The target is DNA-directed RNA polymerase subunit Rpo5 from Methanopyrus kandleri.

Target sequence: MAERLDPDVVLNHVLVPKHEVIDDEEEIEKILEELGVEKDDLPRIHTNDPVVVALSEKLGKRIKPGSLVKIVRDSPTAGKTVVYRVVTNPPE

Starting minibinder: SPPPTLAELYPESKLKDWARKYVAALKAEMAKNGGKLTKDIVVKTAVDAAVEVLGDSKKTRAAARNFGEDFADDLL

Co-folded model of the target and the binder:
Amino acid sequence: MAERLDPDVVLNHVLVPKHEVIDDEEEIEKILEELGVEKDDLPRIHTNDPVVVALSEKLGKRIKPGSLVKIVRDSPTAGKTVVYRVVTNPPE
Amino acid sequence: SPPPTLAELYPESKLKDWARKYVAALKAEMAKNGGKLTKDIVVKTAVDAAVEVLGDSKKTRAAARNFGEDFADDLL
């Protein structure tokens, strides 16, 4: 706990939107149904994106294409908003 | 309409100042409470530091409170 009390940690929390990985297929299907969309309708994020790399390091595992990244943003007009992106391999 | 975040209200340089004050205050609270923090203390301290360093307004208090609740959930 004390080692996590660092001004740079707090600053990162305030500046960077909260990201979460969803890789369970049943959970992914529920999210897509709730949104009324298919994976192809969602914005993409590449496996080599710095956010995905950082999440992989945090979780101690590779994030597979087809997973969703949940992004929680605070905004002055909408409050907390949730956005999803589909993890994909970068084009060759 | 929902309140803006601290990042939407203040530039990074002021948020650095706030973050330093906030961490110092949290460490002081831990020293008083045997190395422990509660969610209420984490939230209140975020608001108090924001009022001192950033400004005393309804928007600032709400943004700091929202941050404190989110940070407490990750920290505790």

All structures and binding outcomes here are computed predictions, with no experiment behind them.

## Mutant 1: K16Y

The K16Y mutant was predicted to bind neither better nor worse than its parent, the starting design. On binder helix 1, K16 lay against target L11, and the tyrosine reached target P7 as well. Elsewhere, binder D74 gained a salt bridge to target K58, while binder L26 lost target L5. These changes may have cancelled out, and the edit was dropped.

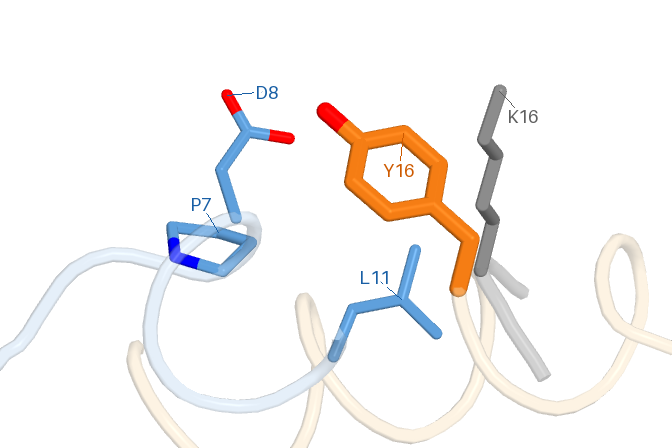
K16Y beside target P7, D8 and L11, with the old side chain gray, the new one orange and target residues blue. Throughout, dashed lines are the polar contacts of just the one model drawn; the text goes by what most predictions agree on, which may be fewer bonds.

## Mutant 2: P3L, P4Y

Predicted affinity after P3L and P4Y stayed near the parent's. The prolines, in the binder's N-terminal loop, had at most grazed the target, whereas both larger replacements rested on target P76. Two hydrogen bonds appeared elsewhere and binder L76 lost target M1. The added contacts brought no net benefit, and neither edit was kept.

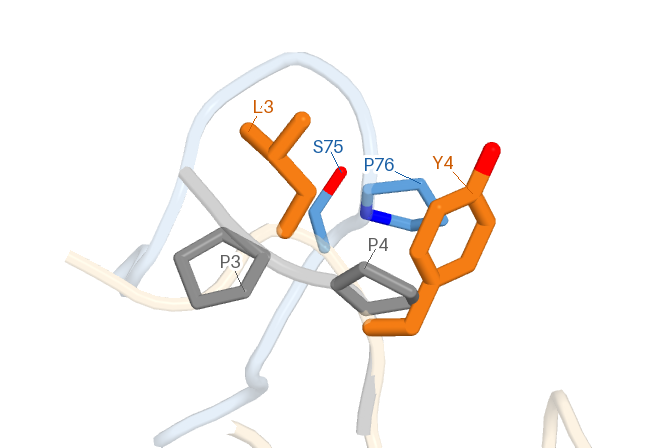
P3L and P4Y with target S75 and P76.

## Mutant 3: K59L

K59L made no real difference to modelled engagement of the target. On binder helix 3, the lysine had no stable partner, while the leucine met target L5, V10 and H13 in a shifted pose. The binder already covered those residues, so this may only have rearranged the packing. The parent stayed.

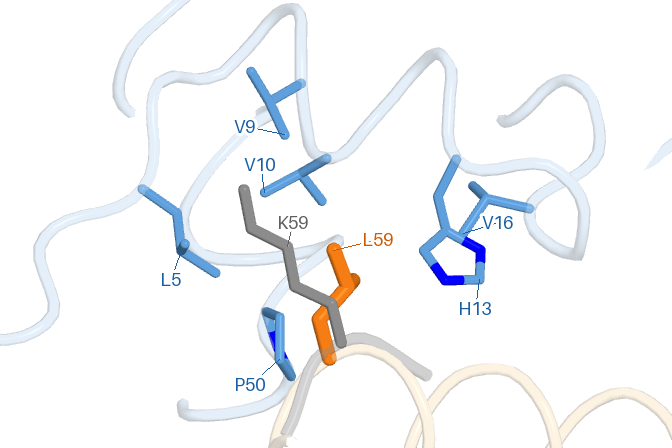
K59L near target L5, V10, H13 and P50, with the old binder overlaid on the new pose.

## Mutant 4: K16T, Y22F, T60V

Together, K16T, Y22F and T60V underperformed the parent in the predictions and were discarded. Binder K16 and Y22, on helix 1, had contacted target L11 and V10 respectively, while T60 on binder helix 3 had no lasting contact. The mutant could not be placed reliably, so the responsible edit is unknown.

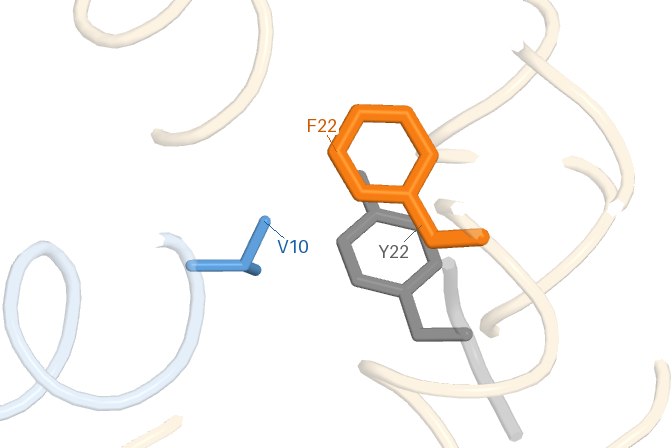
Y22F beside target V10.

## Mutant 5: M30L, A31K, N66D

The M30L, A31K, N66D mutant looked like a better binder than the parent in the model. On binder helix 1, M30 had leaned on target L5, whereas the leucine only brushed target M1 and L5. Position 31 stayed out of contact. On helix 3, binder D66 made a hydrogen bond to target S75 that the asparagine had lacked, and binder D74 gained one to target H13.

The polar contacts are a plausible explanation, since carboxylates are good hydrogen-bond acceptors, but no edit was tested alone. All three were carried forward.

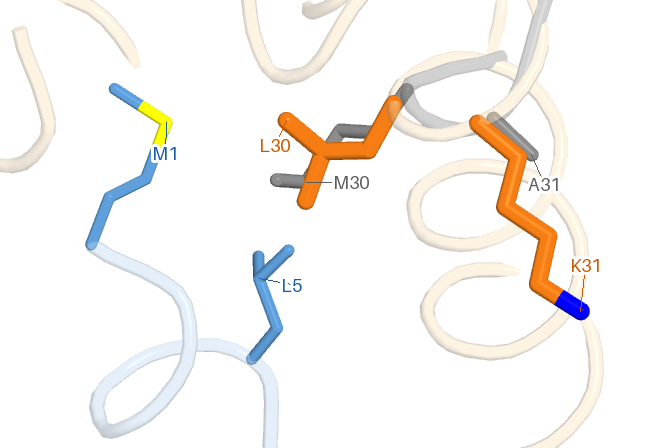
M30L and A31K with target M1 and L5, the old binder superposed on the new pose.

## Mutant 6: K14S, V42I

Computed affinity was maintained after K14S and V42I. These positions, on binder helices 1 and 2, engaged the target neither before nor after. Binder D66 picked up target D74, while the binder's own D74 lost its backbone hydrogen bond to target R4. The parent was retained.

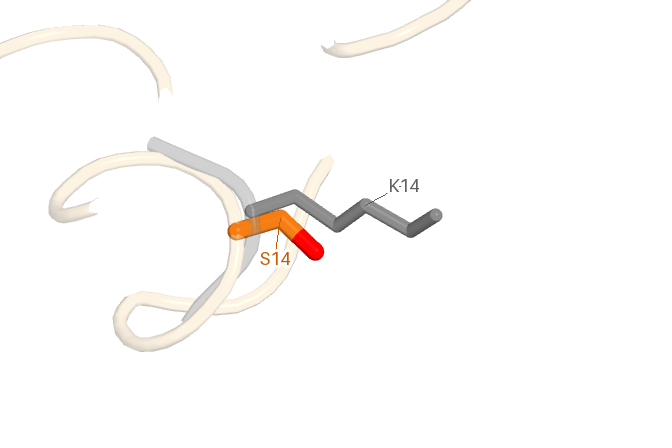
K14S, with no target residue near enough to draw.

## Mutant 7: V51I, E69R

The predicted outcome of V51I and E69R was essentially no change. Binder position 51, on helix 2, stayed off the interface. On helix 3, binder E69 had touched target P76, and the arginine found no regular partner, suggesting that this contact was dispensable. Both edits were left behind.

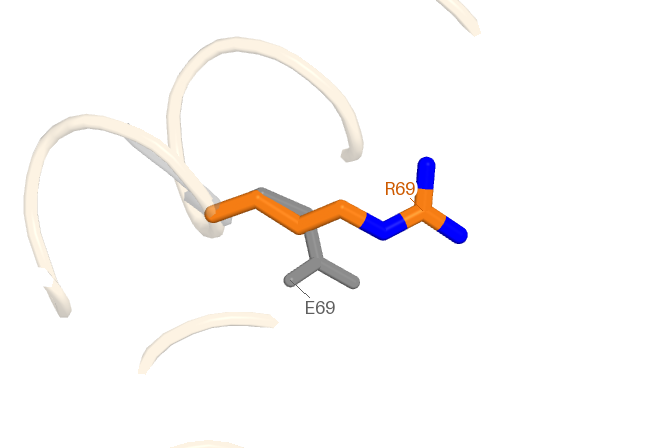
E69R, with the old binder overlaid on the new pose and no target residue in range.

## Mutant 8: V51I, L54F

The pair V51I and L54F roughly matched the parent in predicted binding. Neither site on binder helix 2 reached the target, even with a larger side chain. Binder P2 and E8 gained backbone hydrogen bonds to target K80 and D74, but E8 also brought its negative charge near that aspartate, and binder D74 lost its bond to target H13. Gains and losses may have balanced, and the parent stayed.

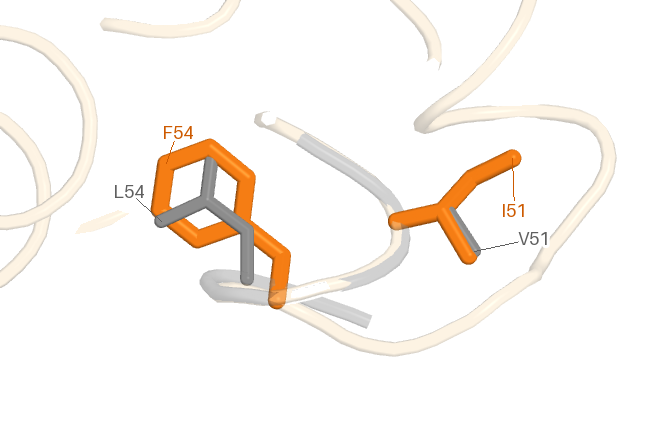
V51I and L54F, with the old binder superposed on the new pose and no target residue nearby.

## Mutant 9: L15F, F67T

The L15F, F67T mutant was modelled as a worse binder than the parent and was dropped. Binder L15, on helix 1, had only skimmed the target, but F67 on binder helix 3 had covered target V10, H13 and V14. A small, polar threonine would probably fill that space poorly. However, no trustworthy pose emerged, and the extra bulk of L15F could also have contributed.

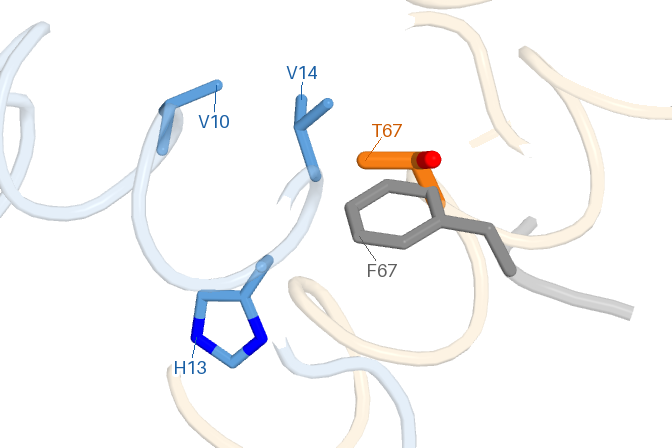
F67T with target V10, H13 and V14.

## Mutant 10: K58E, K59L

Predicted affinity increased following K58E and K59L, and this mutant became the parent. Neither lysine on binder helix 3 had held a contact, nor did the new glutamate. The leucine now sat against target P50, and binder P4 settled onto target P50, V51 and A54.

Covering this second nonpolar patch may explain the gain. K59L alone had been neutral on the earlier parent, where it faced different residues, so its value may depend on context, and the credit here belongs to the pair.

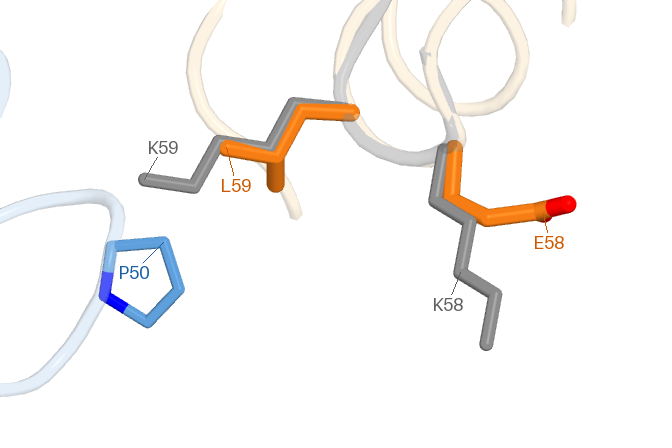
K59L and K58E with target P50, the old binder overlaid on the new pose.

## Mutant 11: K16W, D70Y

The result of K16W and D70Y was a loss in modelled engagement. The tryptophan kept the lysine's contact with target L11 and added target P7 and D8. On helix 3, binder D70 had formed a salt bridge with target K18, whereas the tyrosine hydrogen-bonded to target H13 and touched target D74. Binder D74 lost its own bond to that histidine.

Since an aromatic at binder position 16 was tolerated earlier, the disrupted polar pairs are the likelier cause, though this is unproven. Neither edit was kept.

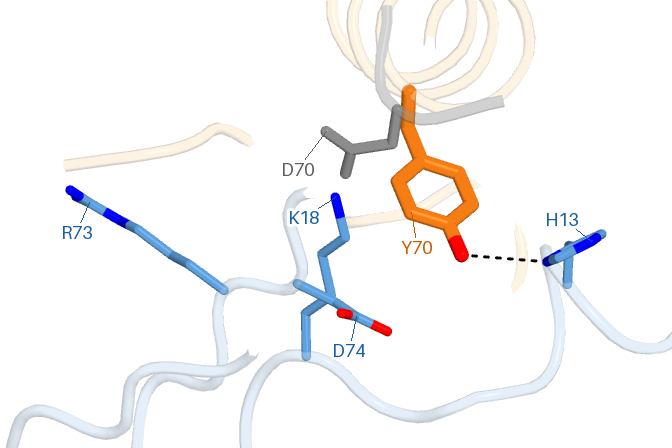
D70Y among target H13, K18, R73 and D74.

## Mutant 12: Y22V, V23W, D66W

The set Y22V, V23W and D66W fell far below the parent in the predictions and was rejected. Binder Y22 had contacted target V10, binder V23 had nestled among target L5, D6, P7 and V10, and binder D66 had formed salt bridges with target K18 and R73. Tryptophan may be too big for the valine's site and cannot replace a charge, but with no dependable pose and three edits at once, the causes remain inseparable.

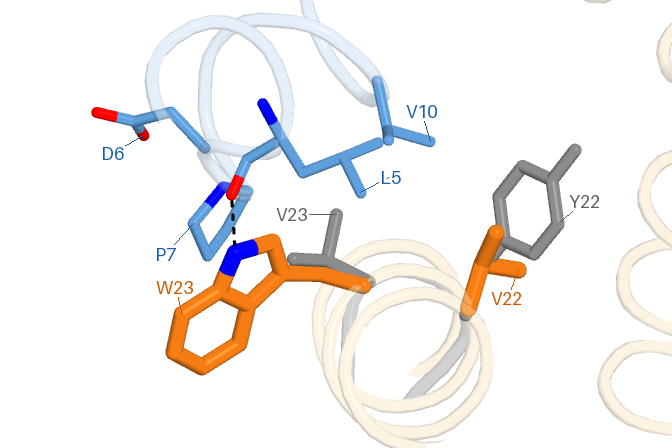
V23W and Y22V with target L5, D6, P7 and V10, the old binder superposed on the new pose.

## Mutant 13: D17T, V42I, E69R

The D17T, V42I, E69R mutant looked no better or worse than the parent in the model. These sites, one on each binder helix, lacked persistent contacts before and after. Binder E8 gained a hydrogen bond to the backbone of target H19 but lost target L55, and binder A7 lost its backbone bond to target K58. The parent stayed.

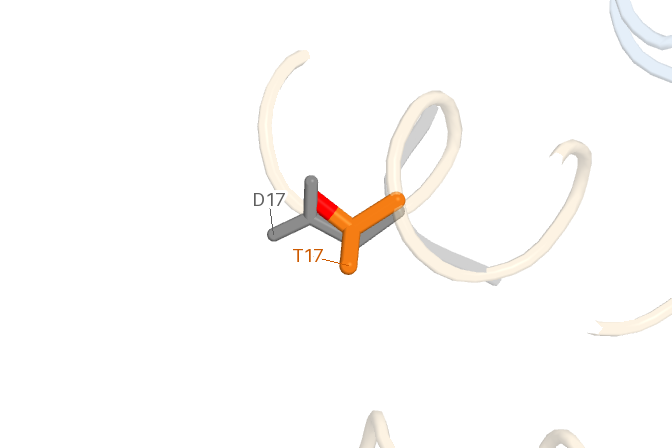
D17T, with no target residue close enough to show.

## Mutant 14: P2S

Expected affinity rose with P2S, which was carried forward. In the binder's N-terminal loop, the proline had rested on target I71, while the serine only grazed target H19 and V51. Binder E8 gained the hydrogen bond to the backbone of target H19.

A more flexible residue may have let the loop settle better. The new bond is not a full explanation, since it also appeared in mutants 11 and 13, although here it came without losses at other positions.

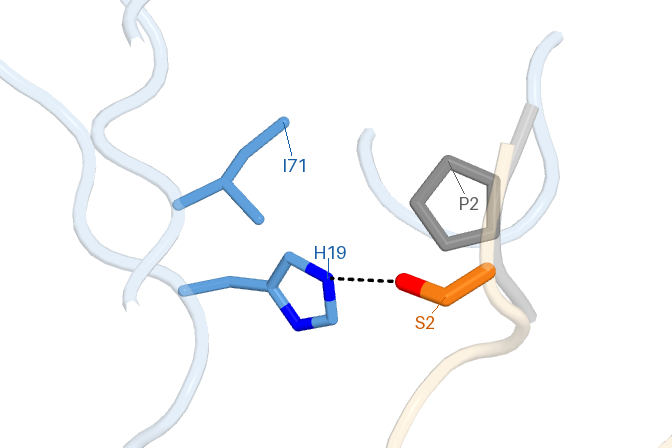
P2S with target H19 and I71.

## Mutant 15: E69R, D74E

E69R and D74E left computed engagement about where it was. Binder position 69 remained unengaged. Binder D74 had made a backbone hydrogen bond to target R4 and a hydrogen bond to target H13, whereas the longer glutamate merely lay against the histidine. New polar contacts from binder S2, D66 and D70 to target R73 may have compensated. The edits were not adopted.

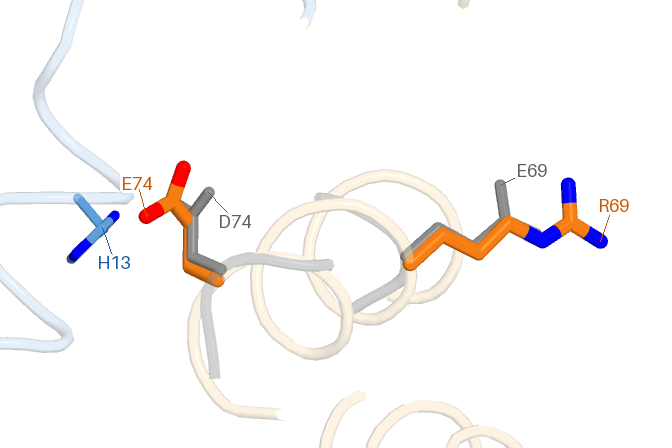
D74E and E69R with target H13.

## Mutant 16: E69R

E69R alone was level with the parent in predicted binding and was not kept. Neither glutamate nor arginine held on to the target, and the few packing changes elsewhere had no evident effect. Charge at this binder position seemed to matter little.

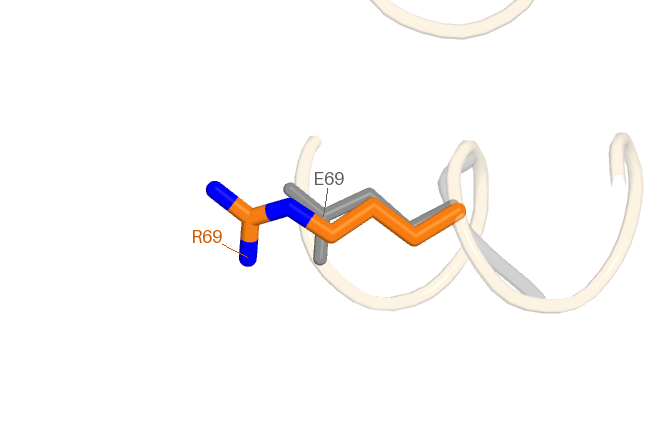
E69R, with no target residue within drawing range.

## The resulting design

The best design was mutant 14, carrying P2S, M30L, A31K, K58E, K59L and N66D. It was predicted to bind far better than the start, with moderate confidence in the modelled interface.

Final sequence: SSPPTLAELYPESKLKDWARKYVAALKAELKKNGGKLTKDIVVKTAVDAAVEVLGDSELTRAAARDFGEDFADDLL

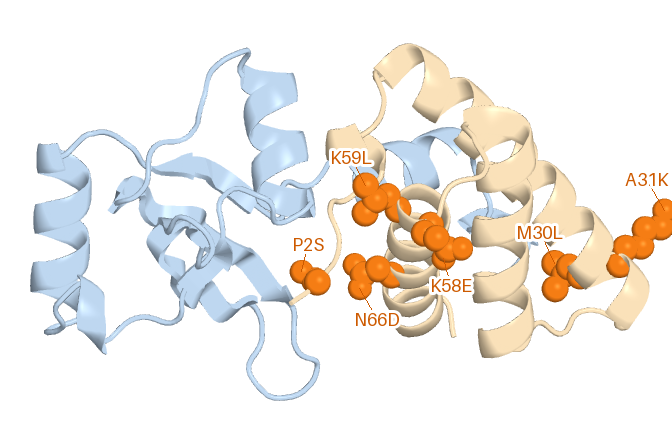
The final complex, with the target pale blue, the binder pale orange and side chains that differ from the start as orange spheres.

The predictions favor a hydrophobic face over target L5, P7, V10 and V14. The binder supplied it with aromatics at W18, Y22, F67 and F71, compact residues at A19 and V23, and leucines at 26, 30 and 75, though several of these were never varied. Nonpolar binder P4 and L59 extended the interface to the patch around target P50.

Around that core, the predictions favor binder aspartates at 66 and 70 facing target K18, and an N-terminal loop with serine at 2 and E8 bonded to target H19. Binder position 74, beside target H13, accepted either acid.

They argue against shrinking binder Y22 or F67, crowding position 23, or swapping the salt-bridging aspartates for aromatics, although each warning comes from combined edits. Enlarging side chains off the interface, or merely adding contacts at its edge, generally brought no predicted gain.